A helical lysine stood out in the binding site of the target, an archaeal winged helix-turn-helix transcriptional regulator, because each chain of the starting antibody Fv met it with an aspartate. All structures and outcomes described here were predicted by a model, and none came from an experiment.

Target sequence: MKDDKFLKCIVDANRRKILKFLGEGEKCVNEISEFTGIEQSLVSHHLKMLRDCGLVKGRQDGKKTMYSLSDDEIYSIIKMIEKVAYKIIKECE

Starting Fv: VH: QVQLVQSGAEVKKPGASVKVSCKASGYTFTDYAMHWVRQAPGQGLEWMGYIRPRSGSTKYNEKFKGKATMTSDTSASTAYMELSSLRSDDTAVYYCARLDFLEYIDEDYWGQGTTVTVSS VL: DIVMTQSPSTLSASVGDRVTITCKASQSVFKRFAWYQQKPGKAPKLLISDAIFLQSGVPSRFSGSGSGTEFTLTISSLQPDDFATYFCQQHSRGLLTFGQGTKLEIK

Predicted complex (target, then binder):
């Protein structure tokens, strides 16, 4: 990684949960809040951080902002990191 | 143990409707989407859509919009799939399934299937 | 719409054979891809998730490979228990599509 910004952005478990959920397509803050159980203002904070990292993008749809992954590969990268950590590296500790 | 138990076989006439139930146990019902998959006799698997019980939100395969309606009763931990205006080519086995693509552990759980037969 | 095309449609092989089933996606699905096994009269069972990860309890003779548009399921040494129909499946953007299936017959 040329910049630690990407790695720092994905350290947080809530941000990874949001990124994976966005793998299902565009979502608004309310949908993300319902899925994650995270209060809407905190979801908005995480989305701002993810947008600043370049991992998500926003599109205005009337009064709502619809969020999506900047690149579809992000979902699979996050999923693979977590699966490897869980099954092999994390269990061996 | 996670268990999905579906309602029994149905025989219907063309034009009727049917509502298949899927009762879940062994996990927090509202935490996971419930998918519906059909399989016509001698044919492959066809994804119909899912419902997220917490919000009631659904996503349908376009082929089944207007044909299938997915609902849930969170107090009964039960998902439902209703088929309307039945035709003979709706004859199939209908599965409910908890398919999870969002967690660390990818686990699938399937109901036993409900055979719906539509005959004139 | 993403179309998943499996080949072959039917495969006959002997115990001990190495067999390969291929699935092609009409668009890139990256690694949002799975393999399922189904025996007659039974619900499908997930074998491999995210193209390459074996599910718990799946014998190590099963392996998956691929990314993007072309994926392969390999059974390194076919056993009698492996007689079944195999389905590939993509799950991009919350939409699922199964391939048409490959019937594996033990000869």
């Amino acid at each position: 990684m040329k910049d630690d910004k990407f790695l720092k952005c994905i350290v947080d478990a809530n941000r990874r949960k949001i990124l994976k959920f966005l793998g299902e397509g565009e979502k608004c803050v309310n949908e993300i809040s319902e899925f994650t159980g995270i209060e809407q203002s905190l979801v908005s904070h995480h989305l701002k951080m993810l947008r600043d990292c370049g991992l998500v993008k926003g599109r205005q749809d009337g009064k709502k902002t619809m969020y999506s992954l900047s690149d579809d590969e992000i979902y699979s990268i996050i999923k693979m990191i977590e699966k490897v950590a869980y099954k092999i590296i994390k269990e061996c500790e | 143990q996670v268990q999905l138990v579906q309602s029994g076989a149905e025989v219907k006439k063309p034009g009727a409707s049917v509502k298949v139930s899927c009762k879940a146990s062994g996990y927090t019902f509202t935490d996971y989407a419930m998918h519906w998959v059909r399989q016509a006799p001698g044919q492959g698997l066809e994804w119909m859509g899912y419902i997220r019980p917490r919000s009631g939100s659904t996503k349908y395969n376009e082929k089944f919009k207007g044909k299938a309606t997915m609902t849930s009763d969170t107090s009964a931990s039960t998902a439902y799939m209703e088929l309307s205006s039945l035709r003979s080519d709706d004859t199939a086995v209908y599965y409910c399934a908890r398919l999870d693509f969002l967690e660390y552990i990818d686990e699938d759980y399937w109901g036993q299937g409900t055979t719906v037969t539509v005959s004139s | 719409d993403i179309v998943m095309t499996q080949s072959p449609s039917t495969l006959s092989a002997s115990v001990g054979d190495r067999v390969t089933i291929t699935c092609k996606a009409s668009q890139s699905v990256f690694k949002r891809f799975a393999w399922y096994q189904q025996k007659p009269g039974k619900a499908p069972k997930l074998l491999i998730s995210d193209a390459i990860f074996l599910q718990s309890g799946v014998p190590s003779r099963f392996s998956g490979s691929g990314s993007g548009t072309e994926f392969t399921l390999t059974i390194s040494s076919l056993q009698p228990d492996d007689f079944a129909t195999y389905f590939c499946q993509q799950h991009s953007r919350g939409l699922l599509t199964f391939g048409q299936g490959t019937k594996l017959e033990i000869k």

Numbering ran sequentially along each chain, and antibody residues were marked heavy or light. The lysine, target K79, and its neighbor K83 formed salt bridges with heavy D106 and light D50. Elsewhere, heavy L102 lay against target F21 and F35, CDR-H2 engaged target E24, and light-chain arginines reached target G23 and D72. Each candidate was compared with the parent sequence, the best design up to that point.

## Candidate 1

Light R32Y was combined with light D50W. The arginine had hydrogen-bonded to the backbone of target G23 and D72 and rested against G23 and Y75, while the aspartate had paired with target K79 and K83. The predicted effect was negative. No reliable binding geometry emerged; lost charge pairing and added bulk were both plausible causes.

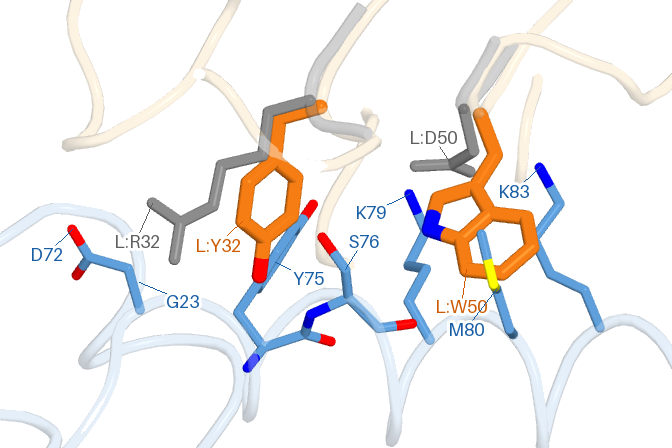
Light R32Y and D50W are overlaid on the parent pose near target G23, D72, Y75, K79 and K83, with old side chains gray, new ones orange and target residues blue. Only one of the repeated predictions is pictured each time, with dashes for its possible hydrogen bonds; only those that persist from model to model count as bonds in the text.

## Candidate 2

Light F30R replaced a CDR-L1 ring that lay against target E73 and S76. The candidate scored about level with the parent sequence and was not retained. The arginine formed a salt bridge with target D72, which may have offset the lost aromatic packing.

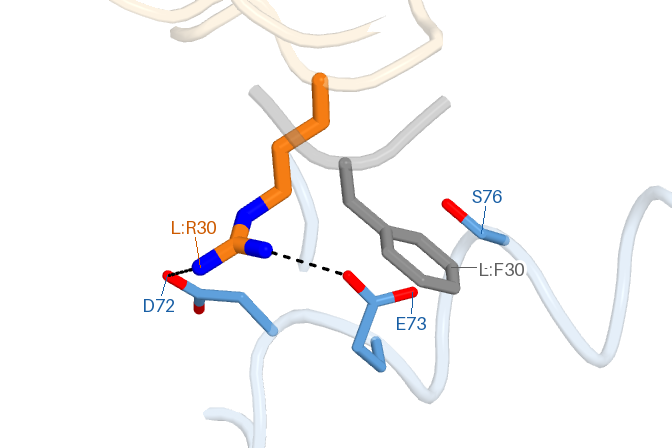
Light F30R is shown with target D72, E73 and S76.

## Candidate 3

Heavy L102K accompanied light D50N. The CDR-H3 leucine had nestled against target K20, F21 and F35, with a backbone hydrogen bond to K20, and the aspartate had bridged target K79 and K83. The pair was computed to be unfavorable, and the complex could not be modelled with confidence. Either a charge beside aromatic rings or the loss of an acid beside lysines could have been responsible.

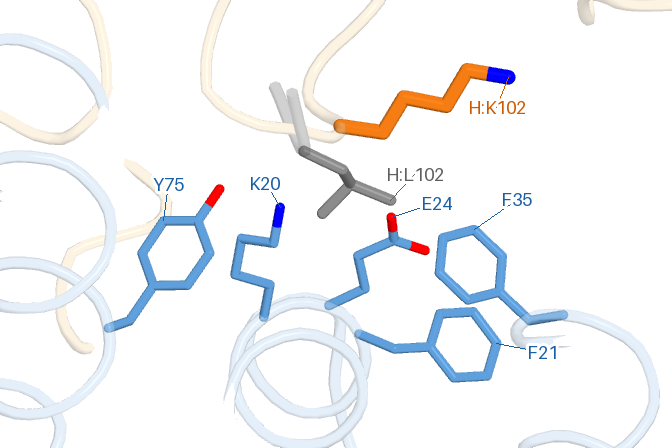
Heavy L102K is shown with target K20, F21 and F35.

## Candidate 4

Heavy D106Q put a neutral amide in place of the CDR-H3 aspartate that paired with target K79 and K83. It scored below the parent sequence. The Fv had no dependable placement, and the result suggested that the lysines needed a negative charge here.

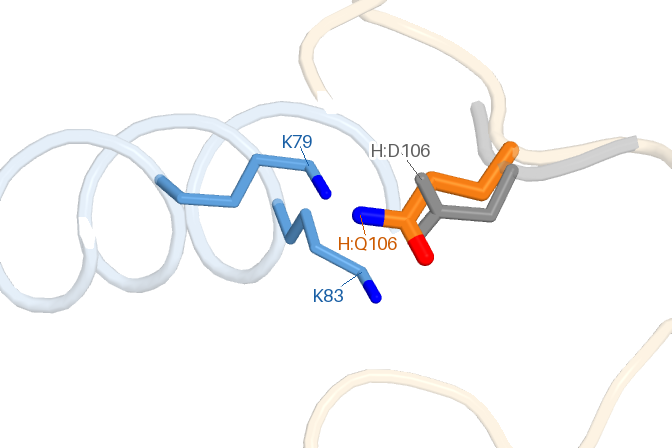
Heavy D106Q is overlaid on the parent pose beside target K79 and K83.

## Candidate 5

Heavy D106T and light D50N changed both aspartates that formed salt bridges with target K79 and K83. Their joint predicted effect was negative, and the binding mode was uncertain. Threonine and asparagine could accept hydrogen bonds but presumably left the lysines' charge unbalanced.

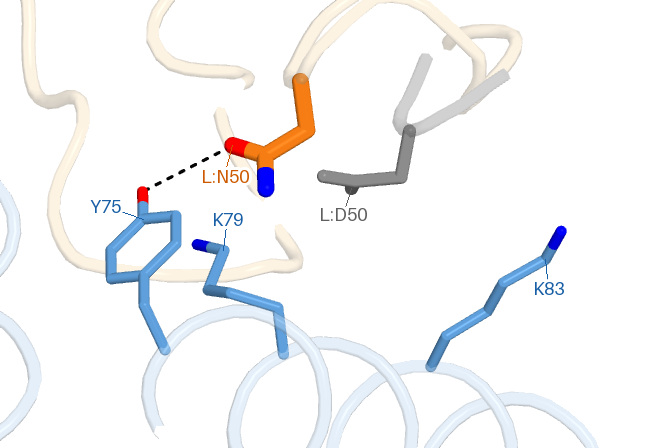
Light D50N is shown with target Y75, K79 and K83.

## Candidate 6

Heavy I105V shortened a side chain that touched target Y86, and heavy D106R reversed a charge paired with target K79 and K83. This candidate scored below the parent sequence and gave no trustworthy complex. Repulsion between the arginine and the lysines was a likely factor, although the valine's share was unknown.

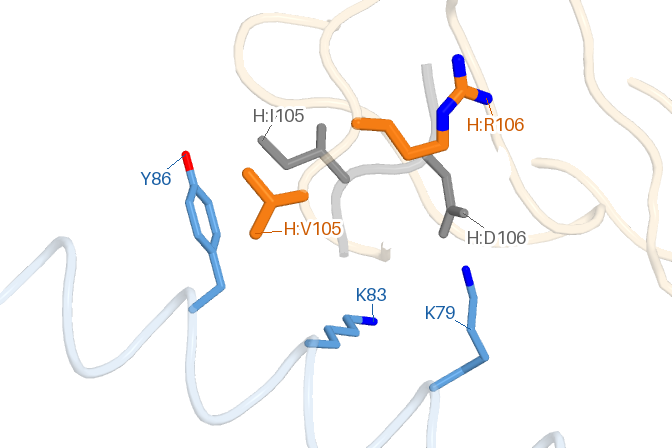
Heavy I105V and D106R are shown with target K79, K83 and Y86.

## Candidate 7

Heavy D106S placed a small hydroxyl side chain where the aspartate had met target K79 and K83. The mutation was computed to be unfavorable, and its contacts could not be assigned reliably. Since short serine and long glutamine both fell short, charge seemed to matter more than size.

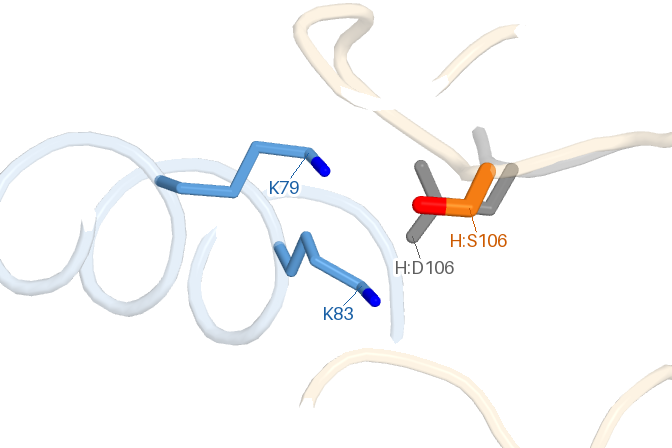
Heavy D106S is overlaid on the parent pose near target K79 and K83.

## Candidate 8

Heavy Y104P exchanged a CDR-H3 tyrosine that leaned on target E82. The predicted effect was strongly positive, and the candidate became the parent sequence. Proline kept the contact with target E82, light H91 gained one with target Y75, and heavy D106 lost its salt bridge to target K83. These modest shifts did not explain so large a gain; proline may have restricted the loop to a shape suited to the site.

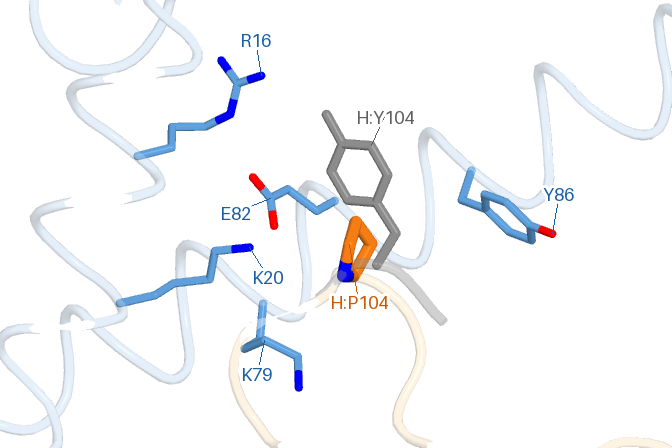
Heavy Y104P is shown with target K79, E82 and Y86.

## Candidate 9

Light R32K and R93G altered two arginines. The first had contacted target G23, D72 and Y75; the second, in CDR-L3, had made a backbone hydrogen bond with G23 and a salt bridge with D72. Together they scored below the parent sequence. The lysine kept a hydrogen bond to target G23 and contact with Y75, and paired with D72, whereas the glycine only grazed G23 and E24. A looser CDR-L3 was one possible cause.

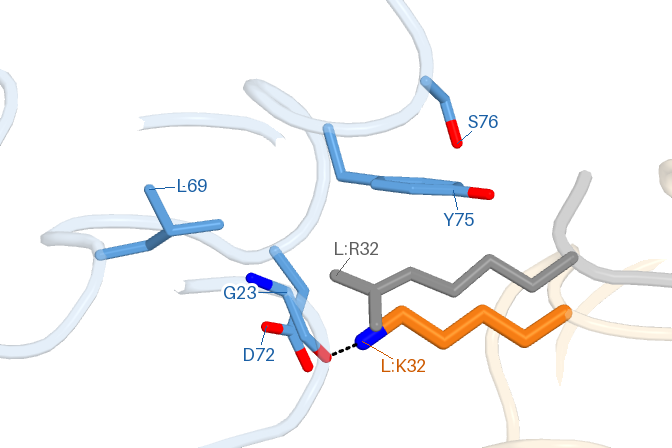
Light R32K is shown with target G23, D72 and Y75.

## Candidate 10

Heavy P104D was paired with light G94R. The proline had rested against target E82, and the glycine had scarcely reached target G23 and E24. The combination was computed to be highly unfavorable, with no credible docking arrangement. Aspartate may have freed the loop and repelled target E82, while arginine may have crowded CDR-L3.

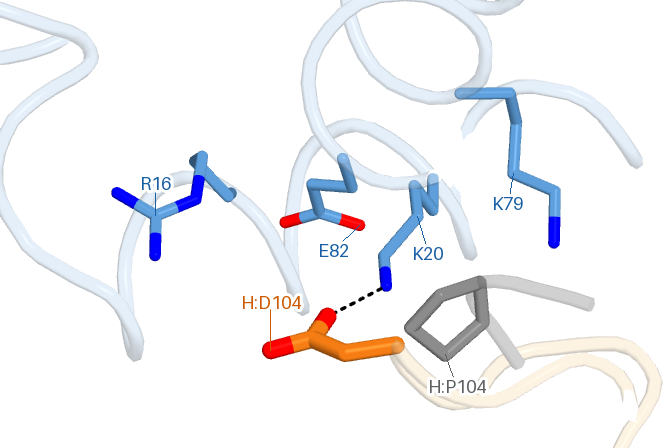
Heavy P104D is shown with target R16, K20, K79 and E82.

## Candidate 11

Heavy L102A trimmed the leucine lying against target K20, F21 and F35, and light D50G removed the side chain paired with target K79 and K83. The candidate scored far below the parent sequence. Its placement was unresolved, probably because nonpolar packing and charge pairing were lost at once.

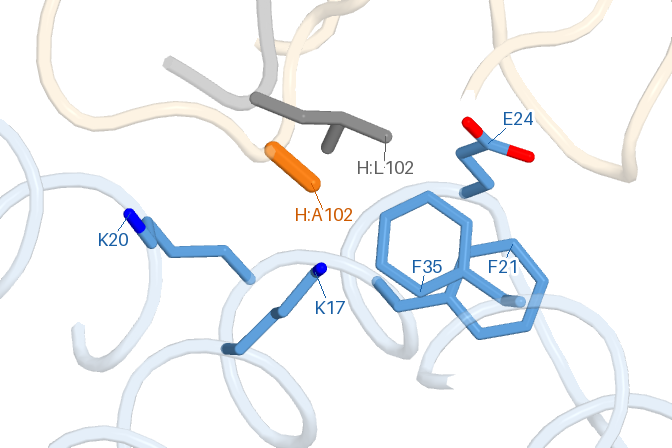
Heavy L102A is shown with target K20, F21 and F35.

## Candidate 12

Light K31L and R32Q changed adjacent CDR-L1 residues. The lysine had only brushed target S76 and M80, while the arginine had bonded to the backbone of target G23 and D72 and lain against G23 and Y75. The predicted effect was positive, and both mutations were carried forward. Leucine remained peripheral and glutamine kept only the contact with target Y75, so the contacts did not account for the gain. Less positive charge near a lysine-rich helix may have helped.

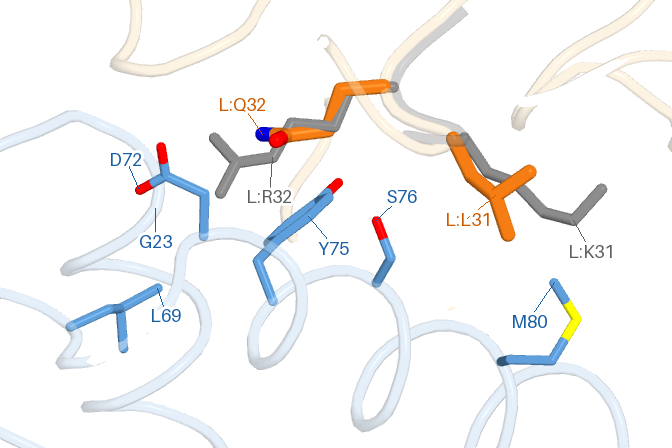
Light K31L and R32Q are shown with target G23, D72, Y75, S76 and M80.

## Candidate 13

Light Q32R returned arginine to a position where glutamine touched target Y75, and light S92L replaced a serine in marginal contact with target G23 and D72. The candidate scored above the parent sequence and succeeded it. Arginine regained its hydrogen bond and packing with target G23, leucine settled against target D72, and light G94 gained a backbone hydrogen bond to target G23. A closer fit in this region probably helped, but neither mutation could be credited alone.

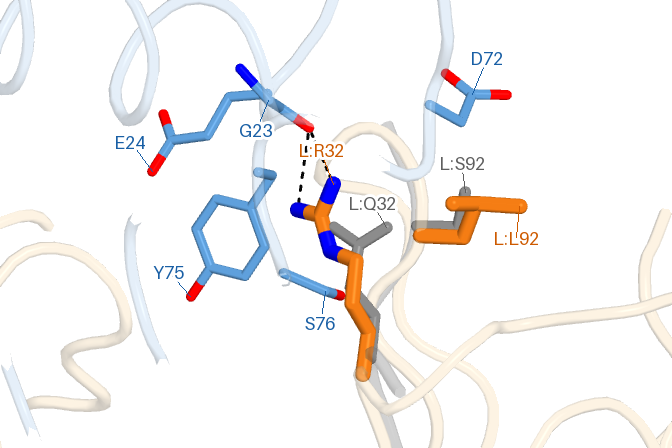
Light Q32R and S92L are shown with target G23, D72 and Y75.

## Candidate 14

Heavy E103L and P104Q replaced a glutamate that skimmed target K20 and K79 and the proline beside target E82. The pair was computed to be unfavorable. Leucine made a backbone hydrogen bond to target K79, and glutamine bonded to the backbone of target E82 and touched Y86. Heavy D106 regained target K83, but heavy D100 approached the like-charged target E24, and CDR-H2 lost contacts with target F21 and F35. The loop may have shifted without proline, at a cost that the new bonds did not repay.

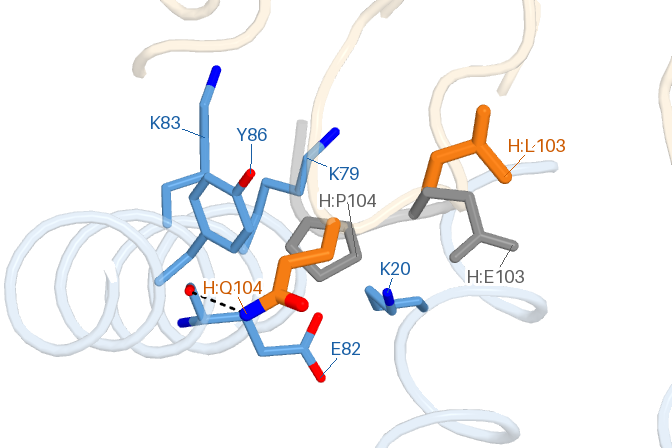
Heavy E103L and P104Q are shown with target K20, K79, E82 and Y86.

## Candidate 15

Heavy Y50F removed the hydroxyl from a CDR-H2 tyrosine hydrogen-bonded to target E24. The predicted effect was roughly neutral, and the parent sequence was kept. The ring lay against target E24, while heavy R54, heavy S55 and light G94 lost contacts with target F35, E34 and G23, respectively. The hydroxyl thus appeared dispensable.

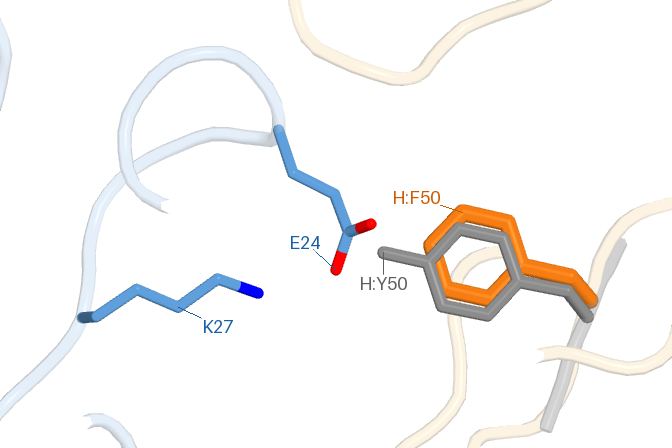
Heavy Y50F is shown with target E24 and K27.

## Candidate 16

Light F53E and H91I replaced rings that rested on target K83 and Y75, respectively. The result scored below the parent sequence. Glutamate formed salt bridges with target K83 and K87, but isoleucine made no stable contact, and heavy R54, heavy F101 and light R32 each lost an interaction. The added charge pairing apparently did not offset these losses, although the mutations were not tested separately.

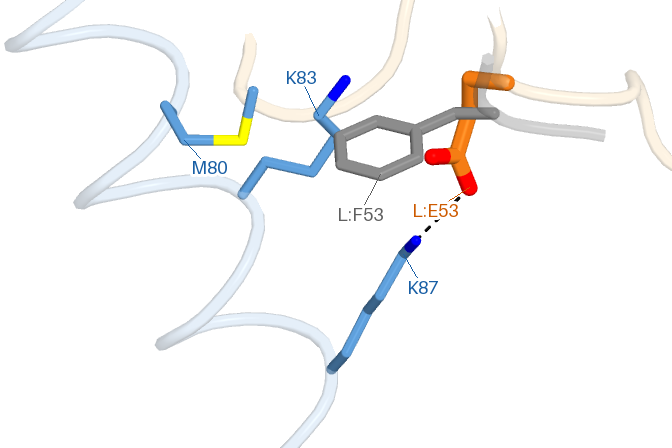
Light F53E is shown with target M80, K83 and K87.

## Candidate 17

Light R32Y replaced the arginine that bonded to the backbone of target G23 and lay against G23 and Y75. It was computed to be about neutral and was not adopted. Tyrosine covered target G23, D72 and Y75 and bonded to the D72 backbone, with small gains and losses elsewhere. The ring seemed an adequate substitute, which pointed to light D50W as the likelier liability in candidate 1, albeit in a different background.

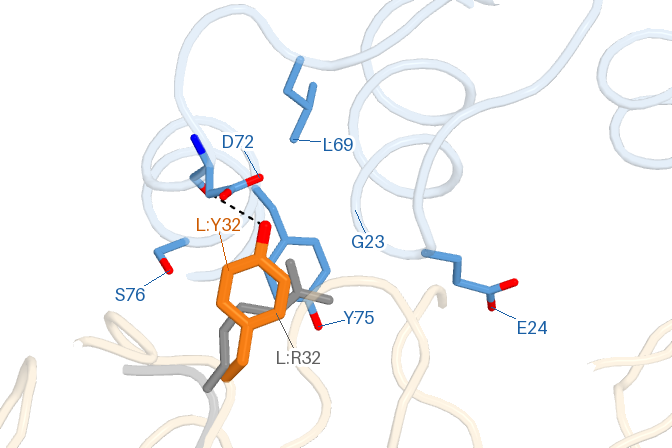
Light R32Y is shown with target G23, D72 and Y75.

## Final design and preferences of the site

Candidate 13 was the best design overall. It carried heavy Y104P, light K31L and light S92L, scored far above the starting Fv, and had a confidently predicted interface.

Final Fv: VH: QVQLVQSGAEVKKPGASVKVSCKASGYTFTDYAMHWVRQAPGQGLEWMGYIRPRSGSTKYNEKFKGKATMTSDTSASTAYMELSSLRSDDTAVYYCARLDFLEPIDEDYWGQGTTVTVSS VL: DIVMTQSPSTLSASVGDRVTITCKASQSVFLRFAWYQQKPGKAPKLLISDAIFLQSGVPSRFSGSGSGTEFTLTISSLQPDDFATYFCQQHLRGLLTFGQGTKLEIK

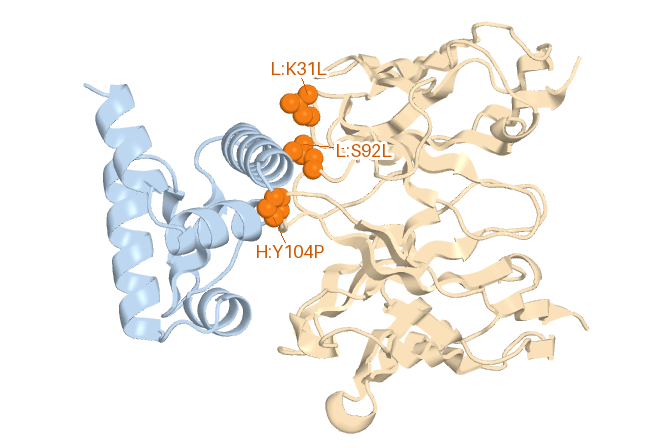
The final complex is shown with the target pale blue, the Fv pale orange and the side chains that differ from the start as orange spheres.

The predictions favored aspartate at heavy 106 and light 50, facing target K79 and K83. The evidence was firmer for heavy 106, since light 50 was never changed alone. In CDR-H3 they also favored proline at heavy 104 beside target E82 and, judging from paired mutations, a sizable nonpolar residue such as leucine at heavy 102 against target F21 and F35.

Around target G23, D72 and Y75, the preferred combination was light H91, L92, R93 and G94, with leucine at light 31, although these were assessed only in pairs. Light 32 accepted arginine or tyrosine, light 30 phenylalanine or arginine, and heavy 50 tyrosine or phenylalanine beside target E24. The predictions argued against neutralizing or reversing the two acids, charging or shrinking heavy 102, and giving up the proline, even where the replacement offered additional hydrogen bonds.